# A nanobody against dihydroneopterin aldolase

The starting design is a 126-residue nanobody (VHH) that sits on a largely helical face of dihydroneopterin aldolase from Candidatus Kinetoplastibacterium. All structures and outcomes here come from computation, and none has been measured in an experiment. Numbering runs sequentially along each chain, without an antibody scheme.

Target: MKFSRKILIHDLIIESSVGILEREINNKQQIKIAAILKLESSDTNIDDIKHVLDYRQVVEIITKITTSKHFGLIETLSYNISDELMNTFPEIISLKMTITKFNVFSNCKNISIEEKYYR

Starting design: QVQLVESGGGLVQAGGSLRLSCAASGNIRDFLRAGWYRQTPGSQRELVATILIATNGFAGNTNYVDSVKGRFTISGDNAKNTVYLQMSSLKPEDTAVYYCNLRKSGFSSDERYQYWGQGTQVTVSS

The two are predicted to dock like this:
Amino acid sequence: MKFSRKILIHDLIIESSVGILEREINNKQQIKIAAILKLESSDTNIDDIKHVLDYRQVVEIITKITTSKHFGLIETLSYNISDELMNTFPEIISLKMTITKFNVFSNCKNISIEEKYYR
Amino acid sequence: QVQLVESGGGLVQAGGSLRLSCAASGNIRDFLRAGWYRQTPGSQRELVATILIATNGFAGNTNYVDSVKGRFTISGDNAKNTVYLQMSSLKPEDTAVYYCNLRKSGFSSDERYQYWGQGTQVTVSS
Repeated sequence: MKFSRKILIHDLIIESSVGILEREINNKQQIKIAAILKLESSDTNIDDIKHVLDYRQVVEIITKITTSKHFGLIETLSYNISDELMNTFPEIISLKMTITKFNVFSNCKNISIEEKYYR
Repeated sequence: QVQLVESGGGLVQAGGSLRLSCAASGNIRDFLRAGWYRQTPGSQRELVATILIATNGFAGNTNYVDSVKGRFTISGDNAKNTVYLQMSSLKPEDTAVYYCNLRKSGFSSDERYQYWGQGTQVTVSS
């Protein structure tokens, strides 16, 4: 029986150094990262971690890249995470990355970017 | 700042084995990936193997260049801050200087976030 799989990382909260404003350059802030990984179709199901994409590695990659350096733009962070994931896991055929900043403006609850990446 | 020191190279006959070690002066768990690269004179440095550095103790994702699959194994020991390359069934074409690499981010071309050792020579005689 053929099936397709998605892996959904919902609301990963990370304390990170992002932004171009002076208050952002010197201070970390919480951001929220969500990712949807669409995987290749399969017809095999084996109960062994060696036979599936390990989503713990996905979270590890997101977290390490997000905390590796200062990113001026969350678009750049999104691209760097997605590029690493696509190179690490050939079975990802597309992924959607959503990154949210909070408290950007006093009259706006939050701002998100959403980018979809294809192989 | 991290310093990397490779060891375990040398002269070996075809079909033989070597184990390369790369000792890091810093905590390798701060890095995203470790890797081994090799270079012959007049050529660009080529990837041999990479391993995702896992912080929770389970095995990381590994990748190999096709020419070494089934013969080489990359591994790490977090307690010793050391990365290994076990090389088996060695061929004369494996002769090169082997370099250890650590990188922090997805910018593989960004030298500020990559660290390299001095290299160790591997020579495989026929």

In CDR1, Leu32 rests against target Ile61, Lys64, Ile65 and Glu84, and Arg33 forms a salt bridge with that glutamate. CDR2 lies along target Gln57, Glu60 and Ile61, while the backbones of binder Arg29, Phe31 and Ile53 hydrogen-bond to target Lys64. CDR3 adds a second salt bridge to Glu84 through Arg103 and reaches the target loop bearing Lys69 and Phe71.

## The three loops on the helical face

Is the Thr55Ser/Phe107Arg variant predicted to strengthen or weaken binding? Thr55 in CDR2 hydrogen-bonds to target Glu60, and Phe107 in CDR3 lies against target Lys69, Phe71 and Asn80.

Prediction: Strengthen it, making this the best design so far. Ser55 keeps the bonds to Glu60, while Arg107 takes new partners, a salt bridge with target Asp83 and a hydrogen bond to Asn87. The charge pair is a plausible source of the gain, though neither substitution is tried alone.

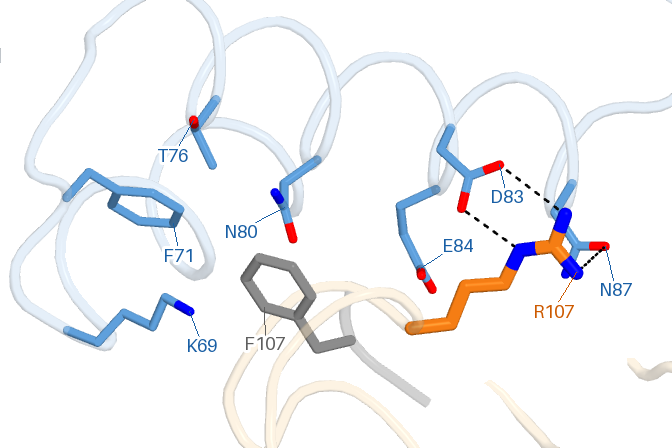
Phe107Arg near target Lys69, Phe71, Asp83 and Asn87, with the old side chain gray, the new one orange and target residues blue. Each close-up shows one of several predicted models, with close polar atoms joined by dashes; the text follows the consensus of the predictions, so the two can differ.

Can you tell whether Phe31Asp damages or benefits the interface? Phe31 in CDR1 bonds to target Lys64 through its backbone.

Prediction: Binding likely suffers badly, and no reliable bound structure emerges. Aspartate could make the same backbone bond, so the ring may be needed to hold the loop in shape.

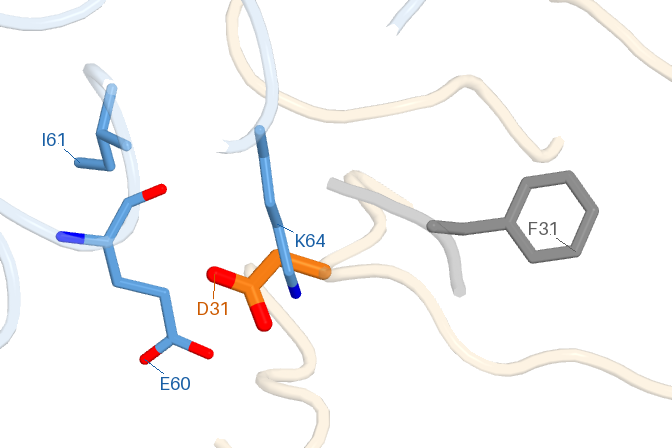
Phe31Asp laid onto the earlier design's pose, near target Glu60, Ile61 and Lys64.

What would you expect Leu32Met/Ser105Val to do to binding? Leu32 nestles among target Ile61, Lys64, Ile65 and Glu84, and Ser105 in CDR3 now hydrogen-bonds to target Ser68.

Prediction: Probably weaken it greatly. Met32 loses Ile61, and Val105 touches Ile65 and Ser68 but has no hydroxyl to bond with. Binder Arg107 loses its salt bridge and Tyr113 leaves target Lys69. New hydrogen bonds from binder Ser108 to target Asp83 apparently cannot compensate.

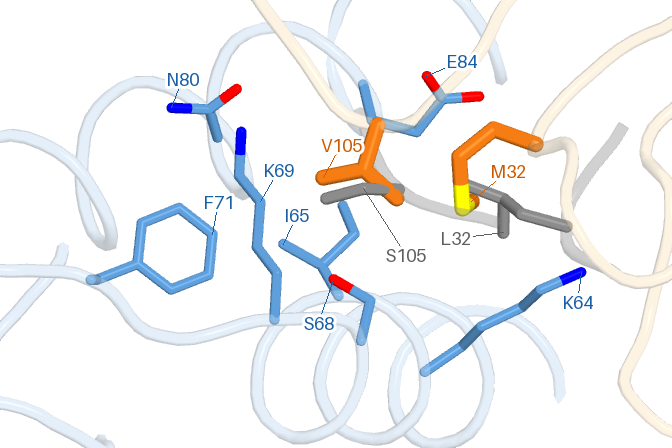
Leu32Met/Ser105Val near target Lys64, Ile65, Ser68 and Glu84.

Would Arg33Met/Leu52Ala disrupt or enhance binding? Arg33 pairs with target Glu84 and hydrogen-bonds to Thr88, while Leu52 in CDR2 leans on target Ile61.

Prediction: Binding is severely disrupted, with no dependable placement of the nanobody. Methionine cannot form the salt bridge and alanine offers little hydrophobic surface, so either could be responsible.

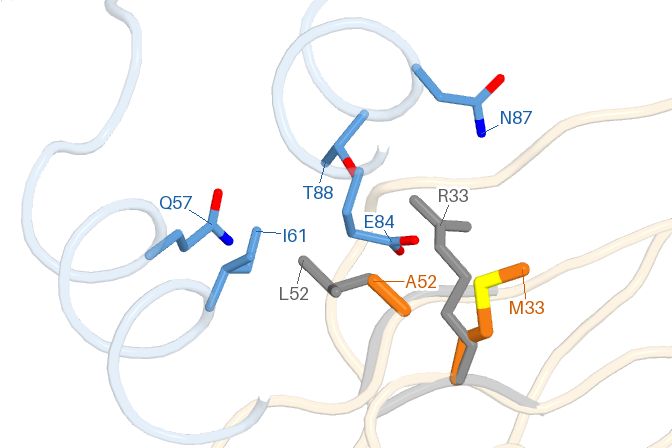
Arg33Met/Leu52Ala laid onto the earlier design's pose, near target Ile61, Glu84 and Thr88.

## The edges of the site

Which label fits Asn56Ser/Ser109Thr: beneficial, detrimental or neutral? Asn56 in CDR2 has no consistent partner on the target, and Ser109 in CDR3 only grazes target Lys69.

Prediction: Beneficial, and both substitutions are carried forward. Neither new side chain holds a steady contact, so the contacts do not explain the gain.

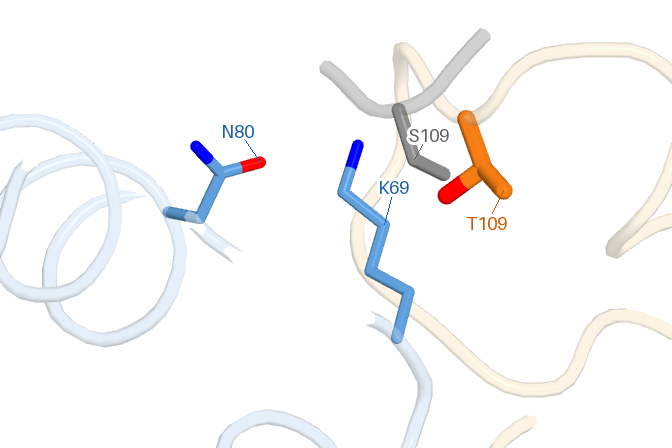
Ser109Thr near target Lys69 and Asn80.

Is Ala54Leu predicted to strengthen or weaken binding? Ala54 in CDR2 just brushes target Glu60 and Lys64.

Prediction: Strengthen it, so it joins the best design so far. Leu54 lies against target Gln57 and Glu60, probably covering the nonpolar stems of side chains that alanine can hardly reach. Binder Thr109 also gains a hydrogen bond to target Lys69, although Leu32 loses touch with Ile61.

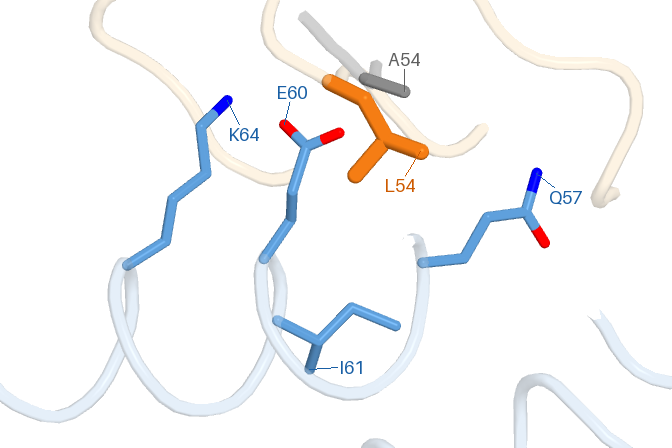
Ala54Leu near target Gln57, Glu60, Ile61 and Lys64.

## Around target Glu60, Ile61 and Glu84

Can you tell whether Leu52Phe/Ser55Asn damages or benefits the interface? Leu52 touches target Ile61, and Ser55 hydrogen-bonds to target Glu60.

Prediction: Binding likely suffers heavily, and the docking becomes uncertain. The ring may crowd Ile61, or asparagine may fit Glu60 less well than a small hydroxyl does.

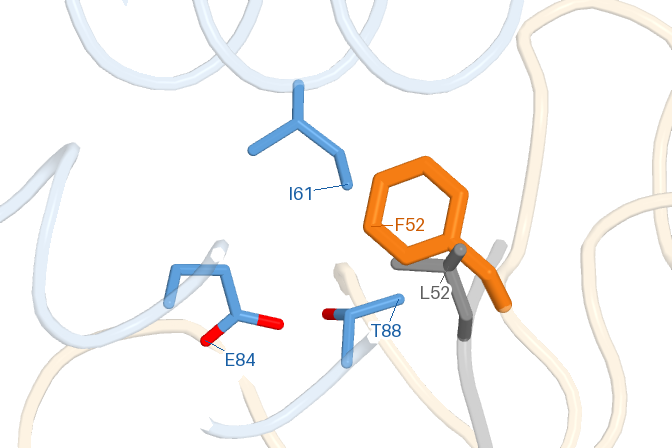
Leu52Phe near target Ile61, Glu84 and Thr88.

What would you expect Arg33Leu/Leu52Pro to do to binding? Arg33 engages target Glu84 and Thr88, and Leu52 sits on target Ile61.

Prediction: Probably weaken it sharply, leaving no trustworthy complex. Leucine removes the charge facing Glu84, and proline may distort CDR2. These positions again change together, so their effects cannot be separated.

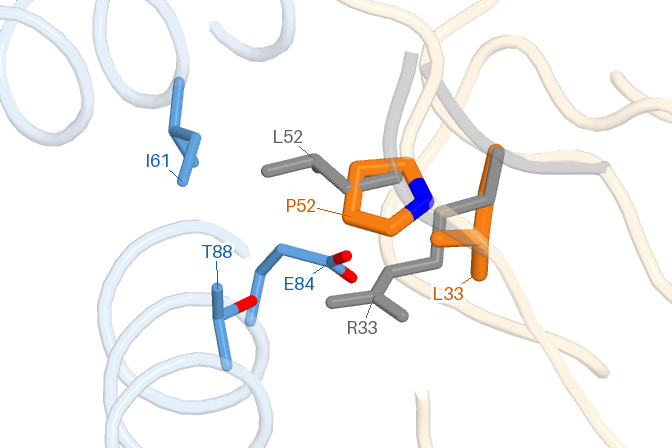
Arg33Leu/Leu52Pro laid onto the earlier design's pose, near target Ile61, Glu84 and Thr88.

Would Leu32Ile disrupt or enhance binding? Leu32 now contacts target Lys64, Ile65 and Glu84.

Prediction: Binding is weakened. Ile32 keeps Lys64 and Glu84 but loses Ile65, and the hydrogen bonds from binder Ser105 and Thr109 disappear. Isoleucine is about as hydrophobic as leucine but branches nearer the backbone, which suggests that shape matters here.

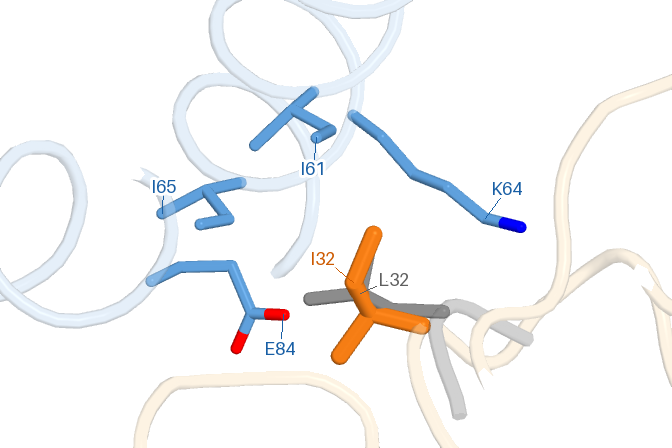
Leu32Ile near target Ile61, Lys64, Ile65 and Glu84.

Is Leu54Lys/Asp110Val beneficial, detrimental or neutral? Leu54 covers target Gln57 and Glu60, while Asp110 in CDR3 makes no lasting target contact.

Prediction: Strongly detrimental, with no convincing binding mode. Lysine might pair with Glu60, but it also brings positive charge near target Lys64. Valine could separately alter the shape of CDR3.

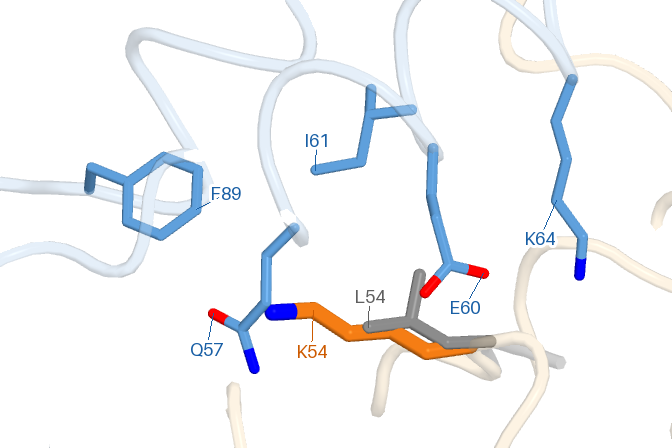
Leu54Lys laid onto the earlier design's pose, near target Gln57, Glu60 and Lys64.

Is Leu32Tyr/Leu52Ile predicted to strengthen or weaken binding? Leu32 meets target Lys64, Ile65 and Glu84, and Leu52 meets target Ile61.

Prediction: Weaken it greatly, and the nanobody's position is left in doubt. Tyrosine may be too bulky between the helices, and isoleucine may fit differently against Ile61.

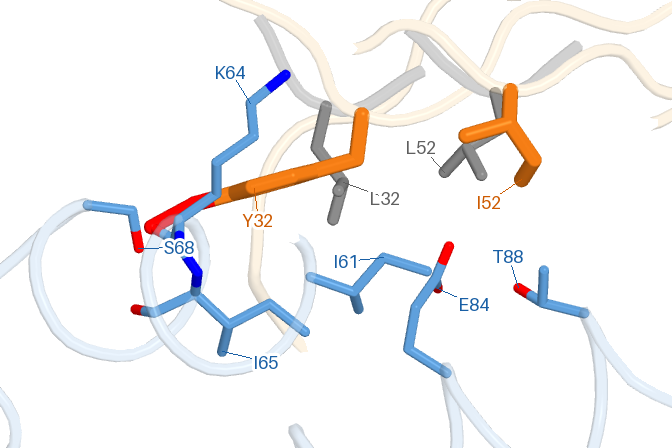
Leu32Tyr/Leu52Ile near target Ile61, Lys64, Ile65 and Glu84.

## CDR2 and CDR3

Can you tell whether Ile53Gln/Gly106Tyr damages or benefits the interface? Ile53 in CDR2 bonds through its backbone to target Lys64, and Gly106 in CDR3 skims target Ile65, Asn80 and Glu84.

Prediction: Binding likely suffers severely, and no credible arrangement is found. There may be no room for a ring where glycine passes so near the target, or glutamine may unsettle CDR2.

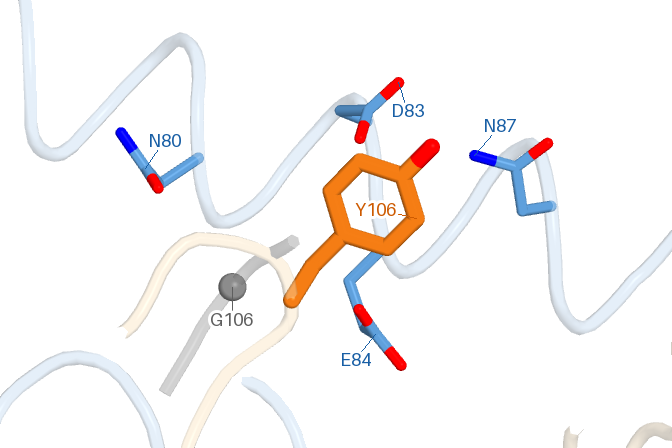
Gly106Tyr laid onto the earlier design's pose, near target Asn80, Asp83 and Glu84.

What would you expect Leu54Ile/Ser105Gly to do to binding? Leu54 rests on target Gln57 and Glu60, and Ser105 hydrogen-bonds to target Ser68.

Prediction: Probably weaken it. Ile54 keeps both partners and binder Leu32 regains Ile61, but Gly105 only brushes Ile65 and Ser68, and binder Thr109 loses its bond to Lys69. The missing hydroxyl is a reasonable suspect, though this pair does not isolate it.

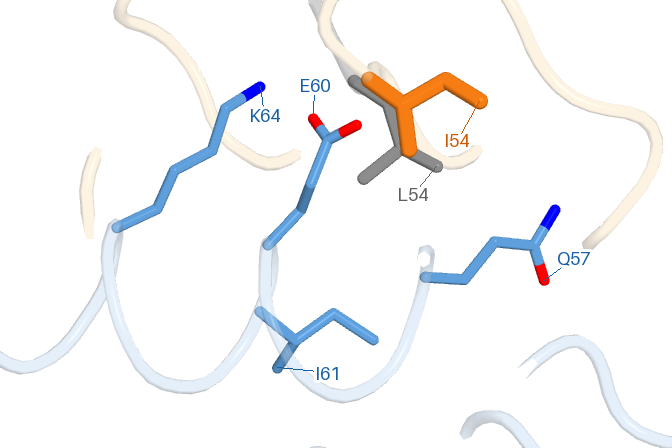
Leu54Ile near target Gln57, Glu60, Ile61 and Lys64.

Would Lys104Glu disrupt or enhance binding? Lys104 in CDR3 has only glancing contact with target Lys64 and Ser68.

Prediction: Binding is badly disrupted. Glu104 merely grazes Ser68, while binder Leu32 loses target Lys64 and Thr109 loses its bond to Lys69. Such light direct contact does not explain the size of the drop, so the charge reversal may act by shifting the loops.

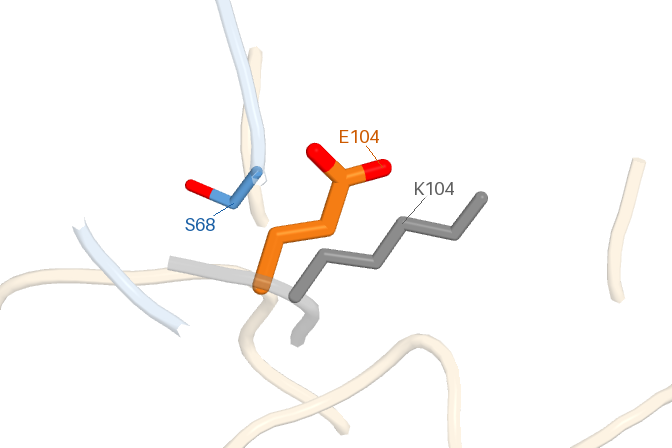
Lys104Glu near target Ser68.

Which label fits Ser55Asp/Asp110Gly: beneficial, detrimental or neutral? Ser55 bonds to target Glu60 through backbone and side chain, and Asp110 has no regular partner on the target.

Prediction: Neutral, and the best design so far stays unchanged. Asp55 keeps the backbone bond and lies against Glu60 despite their like charges. Gly110 brushes target Lys69, and binder Thr109 loses its bond there. The backbone bond may matter more than the hydroxyl at position 55, unless Gly110 offsets a cost.

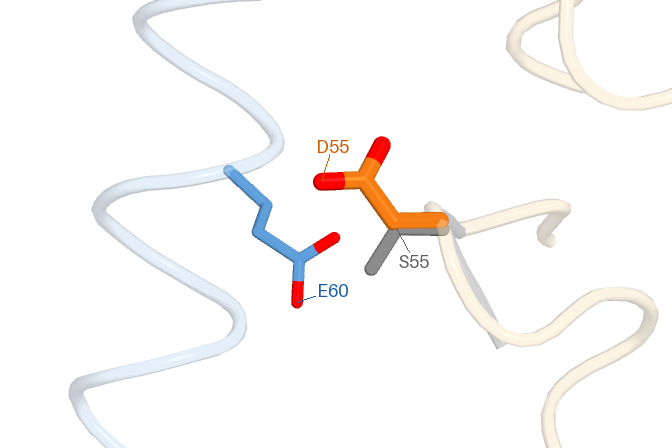
Ser55Asp beside target Glu60.

## What this target wants

The best design overall carries Ala54Leu/Thr55Ser/Asn56Ser/Phe107Arg/Ser109Thr. It is predicted to bind far better than the start, with a confidently modelled interface.

Final design: QVQLVESGGGLVQAGGSLRLSCAASGNIRDFLRAGWYRQTPGSQRELVATILILSSGFAGNTNYVDSVKGRFTISGDNAKNTVYLQMSSLKPEDTAVYYCNLRKSGRSTDERYQYWGQGTQVTVSS

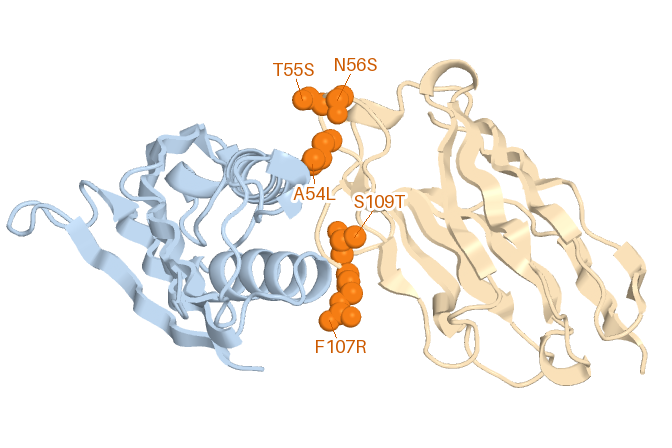
The whole final complex, with the target pale blue, the binder pale orange and side chains that differ from the start as orange spheres.

The predictions favor positive charge facing the target's acidic pair: binder Arg33 and Arg103 at Glu84, and Arg107 at Asp83. They also favor leucines at binder positions 32, 52 and 54, covering target Ile65, Ile61 and the Gln57 and Glu60 side chains respectively. Single substitutions support Leu32 and Leu54, whereas the evidence for Leu52, Arg33 and Arg107 comes from pairs, and Arg103 is never varied.

Around this core, the favored design keeps backbone bonds from binder positions 29, 31 and 53 to target Lys64, and from 55 to Glu60. Small hydroxyl side chains suit position 105, facing Ser68, and appear acceptable at 55 and 109.

The predictions argue against acidic replacements for binder Phe31 or Lys104 and against isoleucine at 32. With less certainty, they disfavor rings at 32, 52 or 106, lysine at 54, and removing the charge at 33 or the hydroxyl at 105.